# Changing a nanobody against a Pseudomonadota toxin

The nanobody covers a largely helical face of a toxin from Pseudomonadota, where charged side chains lie beside an aromatic and aliphatic patch. All structures here are models, and computation, with no measurement, decides whether a change strengthens binding, weakens it or leaves it alone.

Target sequence: MTRNFKLTPVAKEDLRSIWIYSFQNWGEAQADKYVTEIYNRFEWLADNPQIGKQRDDVEQGYFCFMQGSHLIFYICEGADIHIIGVLHKSMDVLNYFDS

Starting nanobody: EVQLVESGGGLVQAGDSLRLSCTASGRIEGSLIRAWFRQAPGKEREFVSVISTIRGRTDYADSVRGRFSISADSAKNTVYLQMNSLKPEDTAVYYCAVLDMDIDPDSGGPTVSFHWGQGTQVTVSS

Backbone model:
Amino acid sequence: MTRNFKLTPVAKEDLRSIWIYSFQNWGEAQADKYVTEIYNRFEWLADNPQIGKQRDDVEQGYFCFMQGSHLIFYICEGADIHIIGVLHKSMDVLNYFDS
Amino acid sequence: EVQLVESGGGLVQAGDSLRLSCTASGRIEGSLIRAWFRQAPGKEREFVSVISTIRGRTDYADSVRGRFSISADSAKNTVYLQMNSLKPEDTAVYYCAVLDMDIDPDSGGPTVSFHWGQGTQVTVSS
């Protein structure tokens, strides 16, 4: 079986927030496109988990990849990856994970 | 299916305050985004405010920023919109909404839908 991804509840909330922000500013078509591109990146990262940048400075085992204006944070769990956050690049990463 | 019930609308004078409530029932996911929209007669429905229920992050339309405040009570599955310094141009039917997005790997890609309440009328007289 090929590698897959899973999303935490927080990461799902991040994507929903990104969609609403995009919808308000650029309309439904752009919101769908942008979120679909992030979703496709999750699939790609699941097949290529080593490509993300190690972010052990945030927490041991964290990886990060930039997609558009957002950072995708994930961890590796066996054959799968677990998406743990999707942050705007301007956000304070440590503060985001501190809650 | 989630059901949304708004309350707190009414007729007030310019400068007054109102507090709207939106209680969700039925199937409720802890990661849902809760929002307020409004629609004035003859105009399109417009965004007012949003709150993320896990992180508590908020955002507002520029026309209401500094006057309106959104908050949530997760124990009651309720979001509130505190509306201060009301103006006649705030007159509208106010709708609460929940964004539902299917983004699991076996979904074939993201699917987005809104769930809307029935709305509550807010009228601000001059």

Residues are numbered sequentially along each chain, without an antibody numbering scheme. Initially, the binder's CDR1 meets target R16, CDR2 gathers around target E13, and CDR3 reaches across target W19, V35 and Y39. Each candidate is compared with the parent, the best design up to that point. All changes are in the binder.

## I54L + L99V

Q: What comes of I54L in CDR2 with L99V in CDR3?

A: Predicted binding is about the same, so the parent stays. Binder I54 lies against target P9, V10 and E13, and binder L99 against target R16, W19 and I20. Both replacements are hydrophobic, but the candidate's placement is too uncertain to describe their contacts.

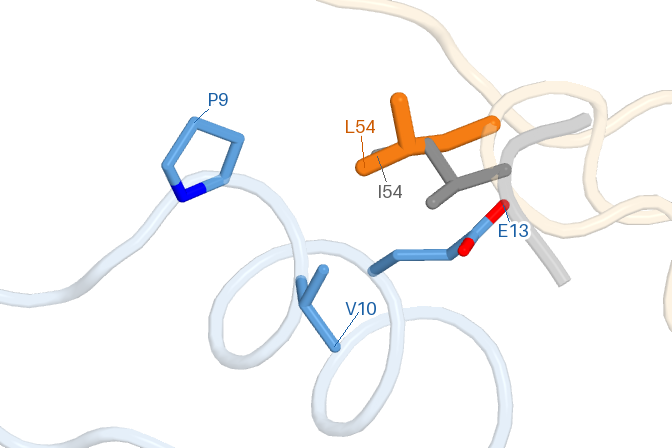
I54L near target P9, V10 and E13, with the old side chain gray, the new one orange and target residues blue. Only one of the repeated predictions is pictured each time, with dashes for its possible hydrogen bonds; some don't hold up in repeat predictions, and the text doesn't count them.

## S31P + L99I

Q: How does S31P in CDR1 fare alongside L99I?

A: Predicted binding holds level, and neither change is kept. Proline lacks the hydroxyl of binder S31, which hydrogen-bonds to target R16, while isoleucine preserves the nonpolar character of position 99. No reliable model shows how either settles.

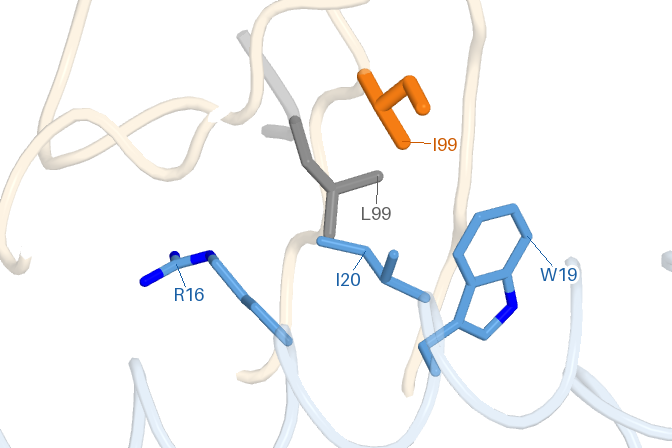
L99I beside target R16, W19 and I20.

## I103V

Q: Does I103V in CDR3 matter?

A: It leaves predicted binding essentially unchanged and is not adopted. Binder I103 rests against target L7, K12 and L15. Valine is one carbon smaller, and its contacts cannot be assigned with confidence.

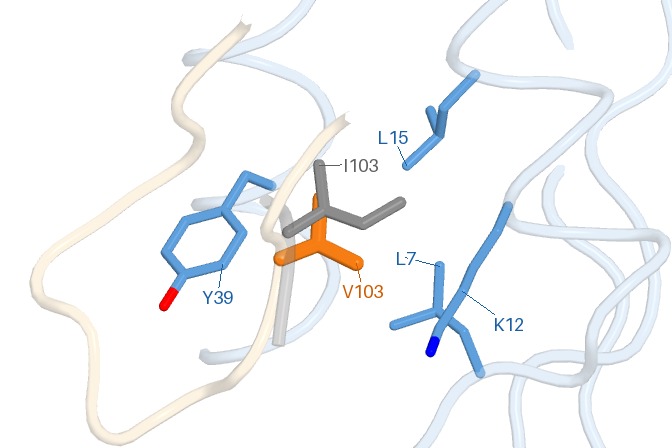
I103V with target L7, K12, L15 and Y39.

## G108K

Q: What does G108K in CDR3 do?

A: Predicted binding is stronger, and this candidate becomes the parent. The glycine only grazes target Y39, and the lysine finds no consistent partner. Elsewhere, binder S31 meets target E13 and binder R55 adds a hydrogen bond to target Y96, while binder P105 loses its backbone bond to target Y39. The benefit may be indirect, since the lysine's own contacts do not explain it.

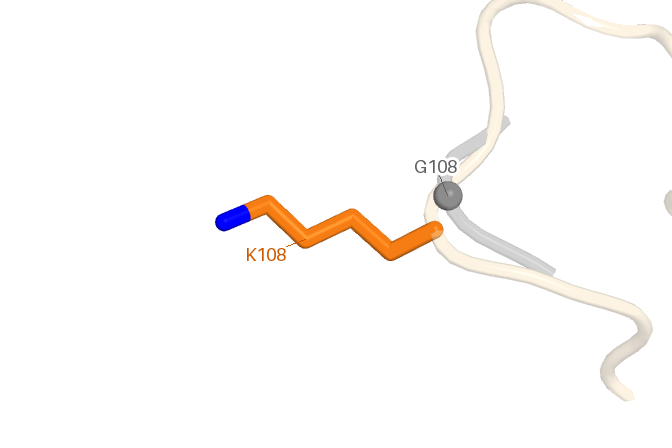
G108K, with no target residue close enough to draw.

## S52A

Q: What follows from S52A in CDR2?

A: The result is stronger predicted binding, so A52 is carried forward. Serine both touches and hydrogen-bonds to target E13, whereas alanine keeps only the touch. Binder R55 also loses its added bond to target Y96. The hydroxyl appears dispensable, perhaps because a methyl group fills this spot with less cost in shedding water.

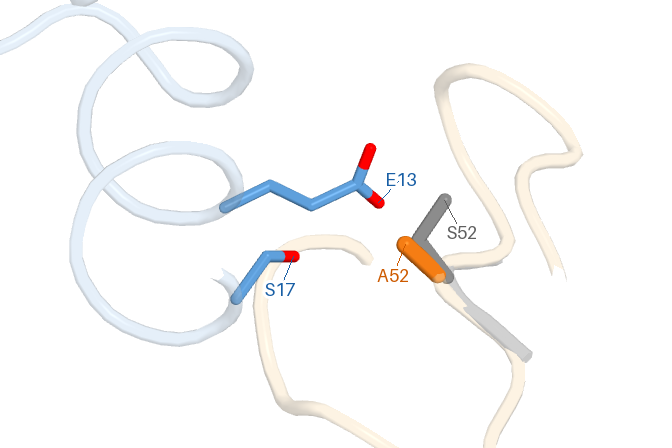
S52A beside target E13 and S17.

## A52G

Q: And A52G, at the same position?

A: Predicted binding is weaker, and alanine stays. Glycine hardly reaches target E13, although binder I33 regains contact with it and binder R57 forms a salt bridge with target D14. Losing the methyl group probably leaves a gap or loosens the loop.

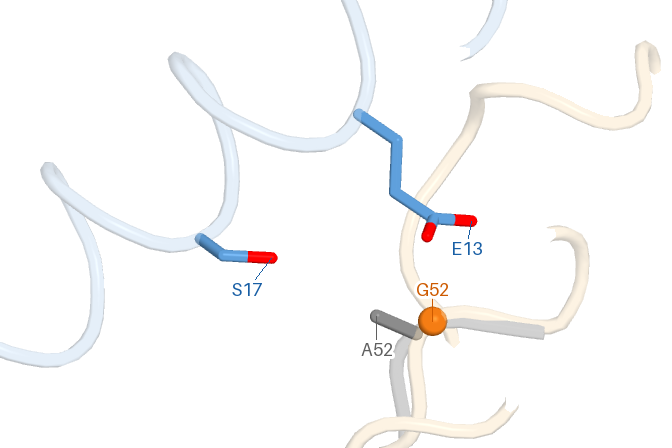
A52G near target E13 and S17.

## R57T + P110V

Q: How do R57T in CDR2 and P110V in CDR3 perform together?

A: The pair gives stronger predicted binding and enters the parent. Binder R57 by now only brushes target M91, and threonine has no regular contact. Binder P110 lies against target V35, T36 and Y39, whereas valine meets target D32.

Binder I103 moves from target K12 to V35 and Y39, and binder D102 gains a salt bridge with target R16. A resettled CDR3 may account for the gain, but neither change can be credited alone.

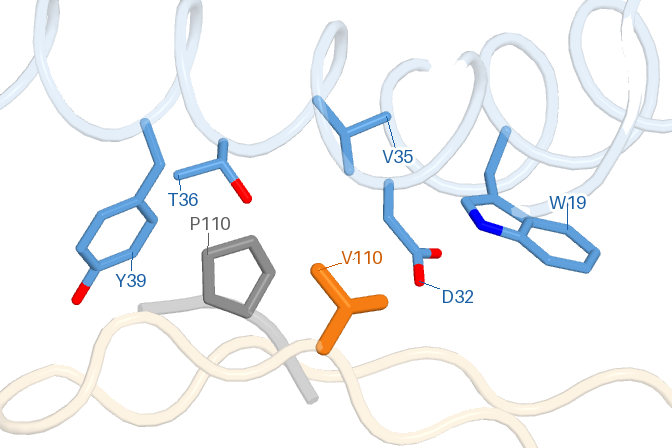
P110V among target W19, D32, V35, T36 and Y39.

## S31G + L99F

Q: Where does S31G + L99F lead?

A: There is little difference in predicted binding, so the parent stands. Binder S31 touches target P9, K12 and E13 and hydrogen-bonds to R16, while glycine makes only a backbone bond to R16. Phenylalanine keeps the leucine's contacts with target W19 and I20 and adds R16. Gains and losses may cancel, or both changes may be mild.

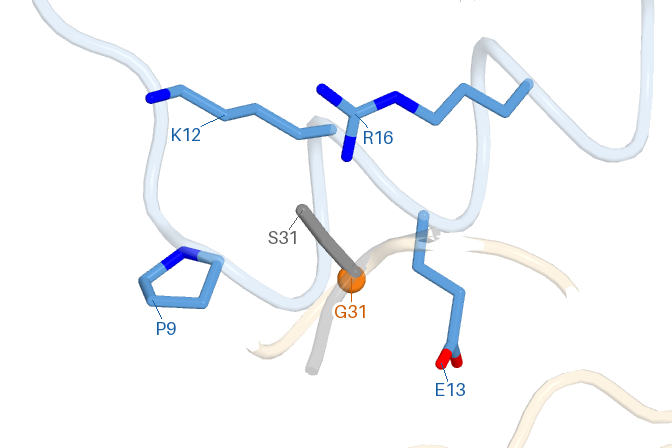
S31G with target P9, K12, E13 and R16.

## E29Y + D59T

Q: What happens with E29Y in CDR1 and D59T in CDR2?

A: Predicted binding is much weaker, and the candidate is dropped. Binder E29 forms a salt bridge with target R16, and binder D59 skims target Y21. Neither replacement holds a contact, and binder D100 also loses its bridge to R16. Poorer charge pairing is a plausible cause, though the two changes are not separated.

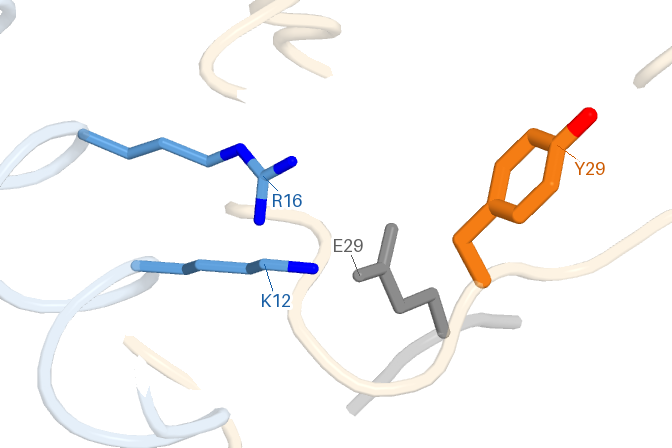
E29Y near target K12 and R16.

## S31A

Q: What is the effect of S31A alone?

A: Much weaker predicted binding rules it out. Alanine retains none of the serine's contacts with target P9, K12, E13 and R16, and binder E29 and D102 lose their salt bridges to R16. The missing hydroxyl is unlikely to be the whole explanation, since glycine and proline are tolerated in paired changes. A shift in CDR1 may contribute.

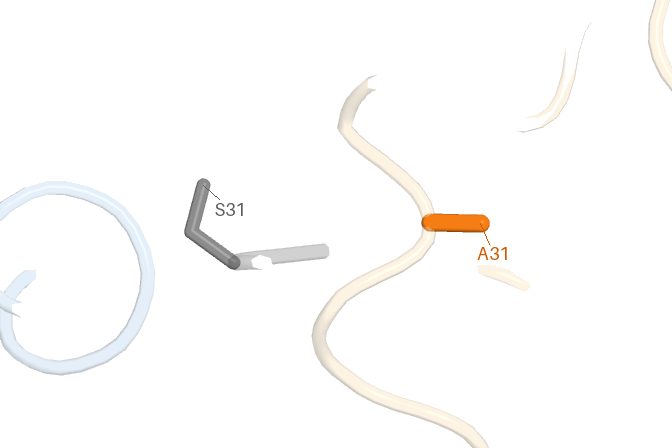
S31A, with the old binder laid onto the new pose and no target residue near enough to draw.

## R55M + D100T

Q: How does R55M in CDR2 combine with D100T in CDR3?

A: Predicted binding is far weaker, and both are discarded. Binder R55 touches target V10 and Y96 and hydrogen-bonds to E13 and the Y96 backbone, while binder D100 pairs with target R16. Both replacements remove a charge, but without a dependable model the cause remains open.

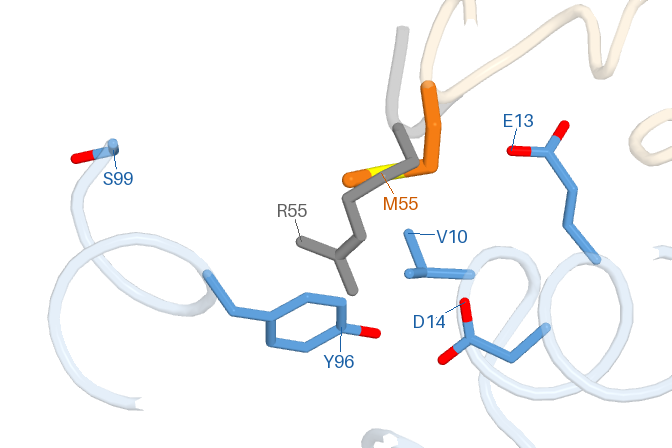
R55M among target V10, E13, D14, Y96 and S99.

## S31Y + R55V

Q: What about S31Y with R55V?

A: The parent stays, as predicted binding is much weaker. Tyrosine may crowd the serine's place by target E13 and R16, and valine lacks the arginine's reach toward target Y96. The candidate cannot be placed reliably, so either change could be responsible.

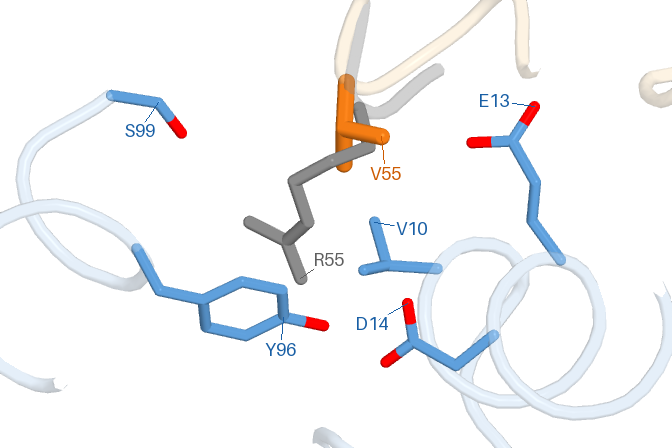
R55V with target V10, E13, D14, Y96 and S99.

## L99E

Q: How does position 99 respond to L99E?

A: Predicted binding becomes far weaker, and leucine is retained. Glutamate still touches target W19 and I20 and reaches R16, but forms no salt bridge, while binder D100 and D102 lose theirs. A charge against this nonpolar patch is probably costly, which fits the tolerance of valine, isoleucine and phenylalanine in earlier pairs.

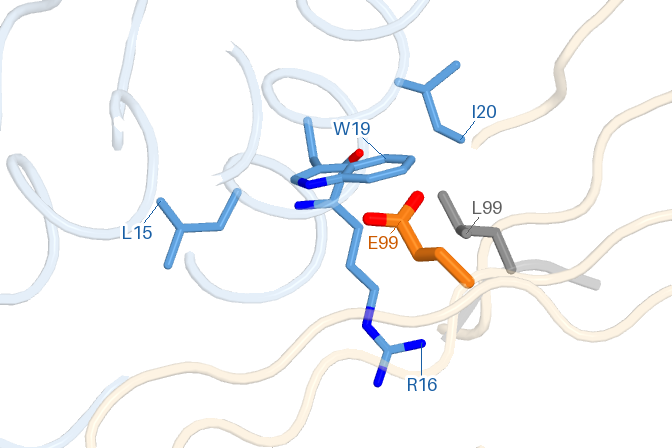
L99E beside target L15, R16, W19 and I20.

## L32E

Q: What does L32E in CDR1 bring?

A: It brings weaker predicted binding and is set aside. Leucine leans against target R16, and glutamate forms a salt bridge with it. However, binder D100 and D102 lose their bridges to that arginine, suggesting that the new acid displaces existing partners.

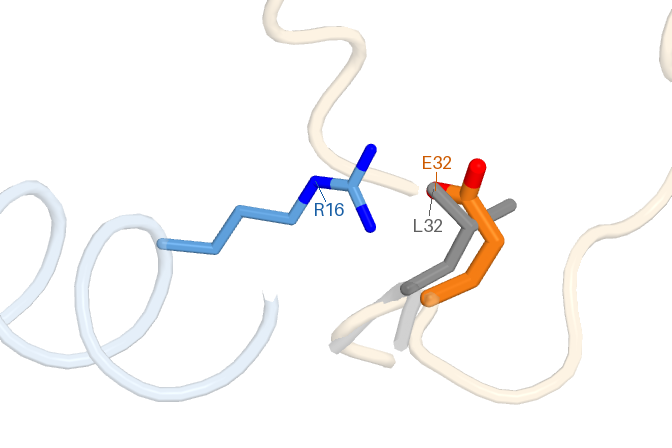
L32E next to target R16.

## D102E + I103P

Q: How do the CDR3 neighbours D102E and I103P fare?

A: With both, predicted binding is weaker, so the parent is unchanged. The longer glutamate loses the aspartate's salt bridge to target R16. Proline keeps the isoleucine's contact with target Y39 but gives up V35. Either loss, or an altered loop shape, could explain the result.

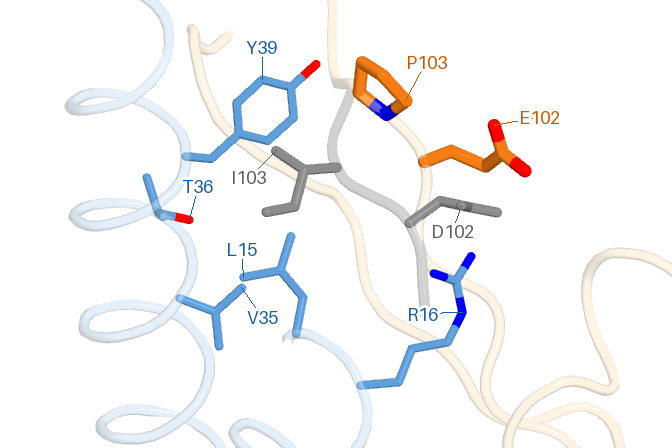
D102E + I103P with target L15, R16, V35, T36 and Y39.

## S31W + A52N

Q: What results from S31W + A52N?

A: The candidate has much weaker predicted binding and goes no further. Binder S31 and A52 both sit against target E13, and both replacements are larger. Crowding is a reasonable guess, though no trustworthy model confirms it.

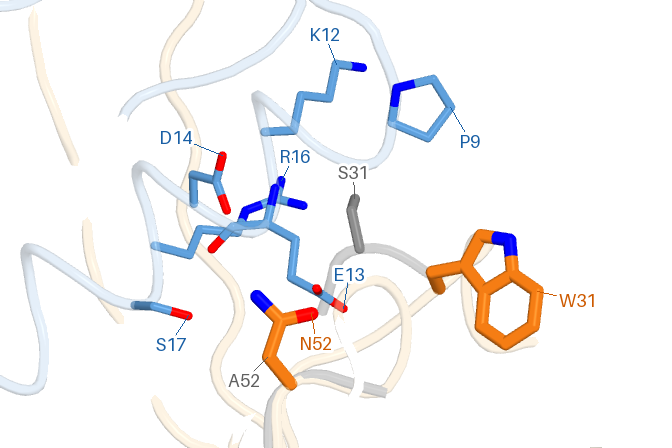
S31W + A52N, with the variant laid onto the earlier design's pose, near target P9, K12, E13, D14, R16 and S17.

## E29Q + K108G

Q: What happens when E29Q accompanies the reversion K108G?

A: Predicted binding is far weaker, so E29 and K108 remain. Glutamine loses the glutamate's salt bridge to target R16. In this parent, binder K108 lies against target Y39 and pairs with E43, whereas glycine scarcely meets Y39. The outcome agrees with the lysine's earlier benefit, though E29Q may share responsibility.

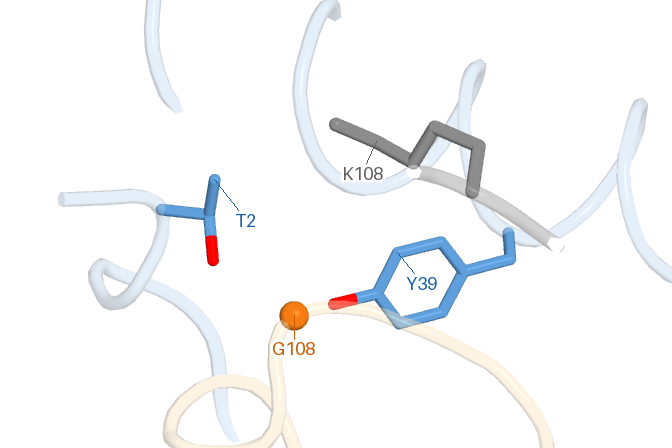
K108G near target T2 and Y39, with the old binder laid onto the new pose.

## I33L + I54L

Q: How does I33L in CDR1 work with I54L?

A: Predicted binding is stronger, and both changes are kept. Binder L33 retains the isoleucine's contact with target R16 but leaves S17. Binder L54 preserves contacts with target P9, V10 and E13, including the backbone bond to E13. Framework F47 gains target I20, while binder E29 loses its bridge to target R16. A subtly better fit is possible, but the contacts do not establish which change helps.

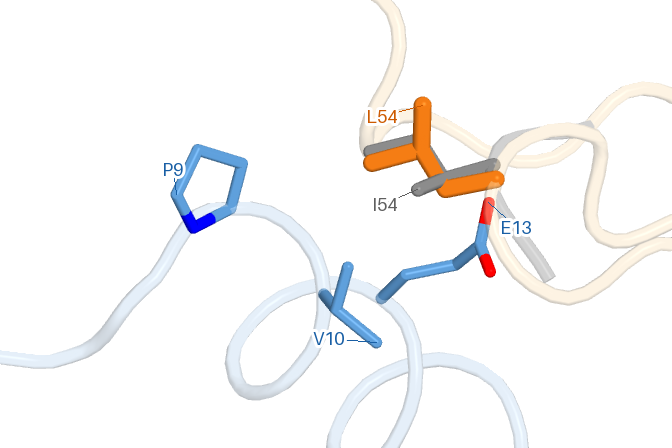
I54L against target P9, V10 and E13.

## The final design

The best design carries I33L + S52A + I54L + R57T + G108K + P110V. Its predicted binding is much stronger than the starting nanobody's, and its interface is modelled with confidence.

Final sequence: EVQLVESGGGLVQAGDSLRLSCTASGRIEGSLLRAWFRQAPGKEREFVSVIATLRGTTDYADSVRGRFSISADSAKNTVYLQMNSLKPEDTAVYYCAVLDMDIDPDSKGVTVSFHWGQGTQVTVSS

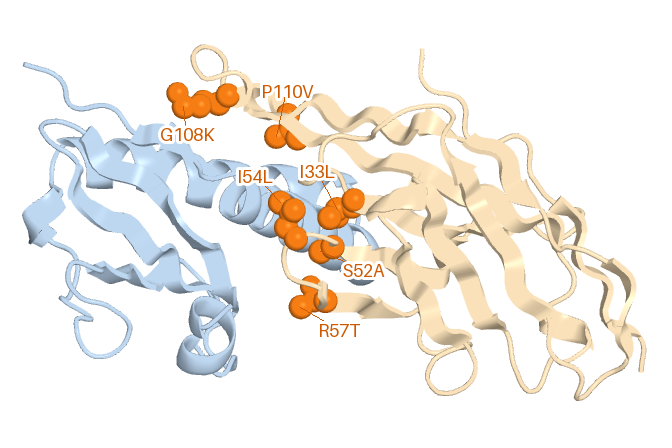
The final complex, with the target pale blue, the binder pale orange and side chains that differ from the start as orange spheres.

## What the target wants

Around target E13, the predictions favor a close fit: alanine at binder 52 over serine or glycine, and backbone hydrogen bonds from positions 53 to 55. Binder L54 covers target P9 and V10, and R55 reaches target D14 and Y96. Both candidates replacing R55 do poorly, though each carries a second change.

At target R16, the models favor binder S31 as a hydrogen-bond partner, L33 as a nonpolar neighbour, and D100 and D102 as acids. The salt bridge from binder E29 appears dispensable, although replacing that residue is tested only in unfavorable pairs.

Across target W19, I20, V35 and Y39, they favor hydrophobic side chains, supplied by binder F47, L99, M101, I103 and V112. Lysine is preferred to glycine at binder 108, where it ends up pairing with target E43.

The predictions argue against glutamate at binder 99 or 32, alanine at 31 and, less certainly, bulky residues at 31 or 52. On this surface, a new salt bridge is not enough to improve predicted binding when established ones are lost.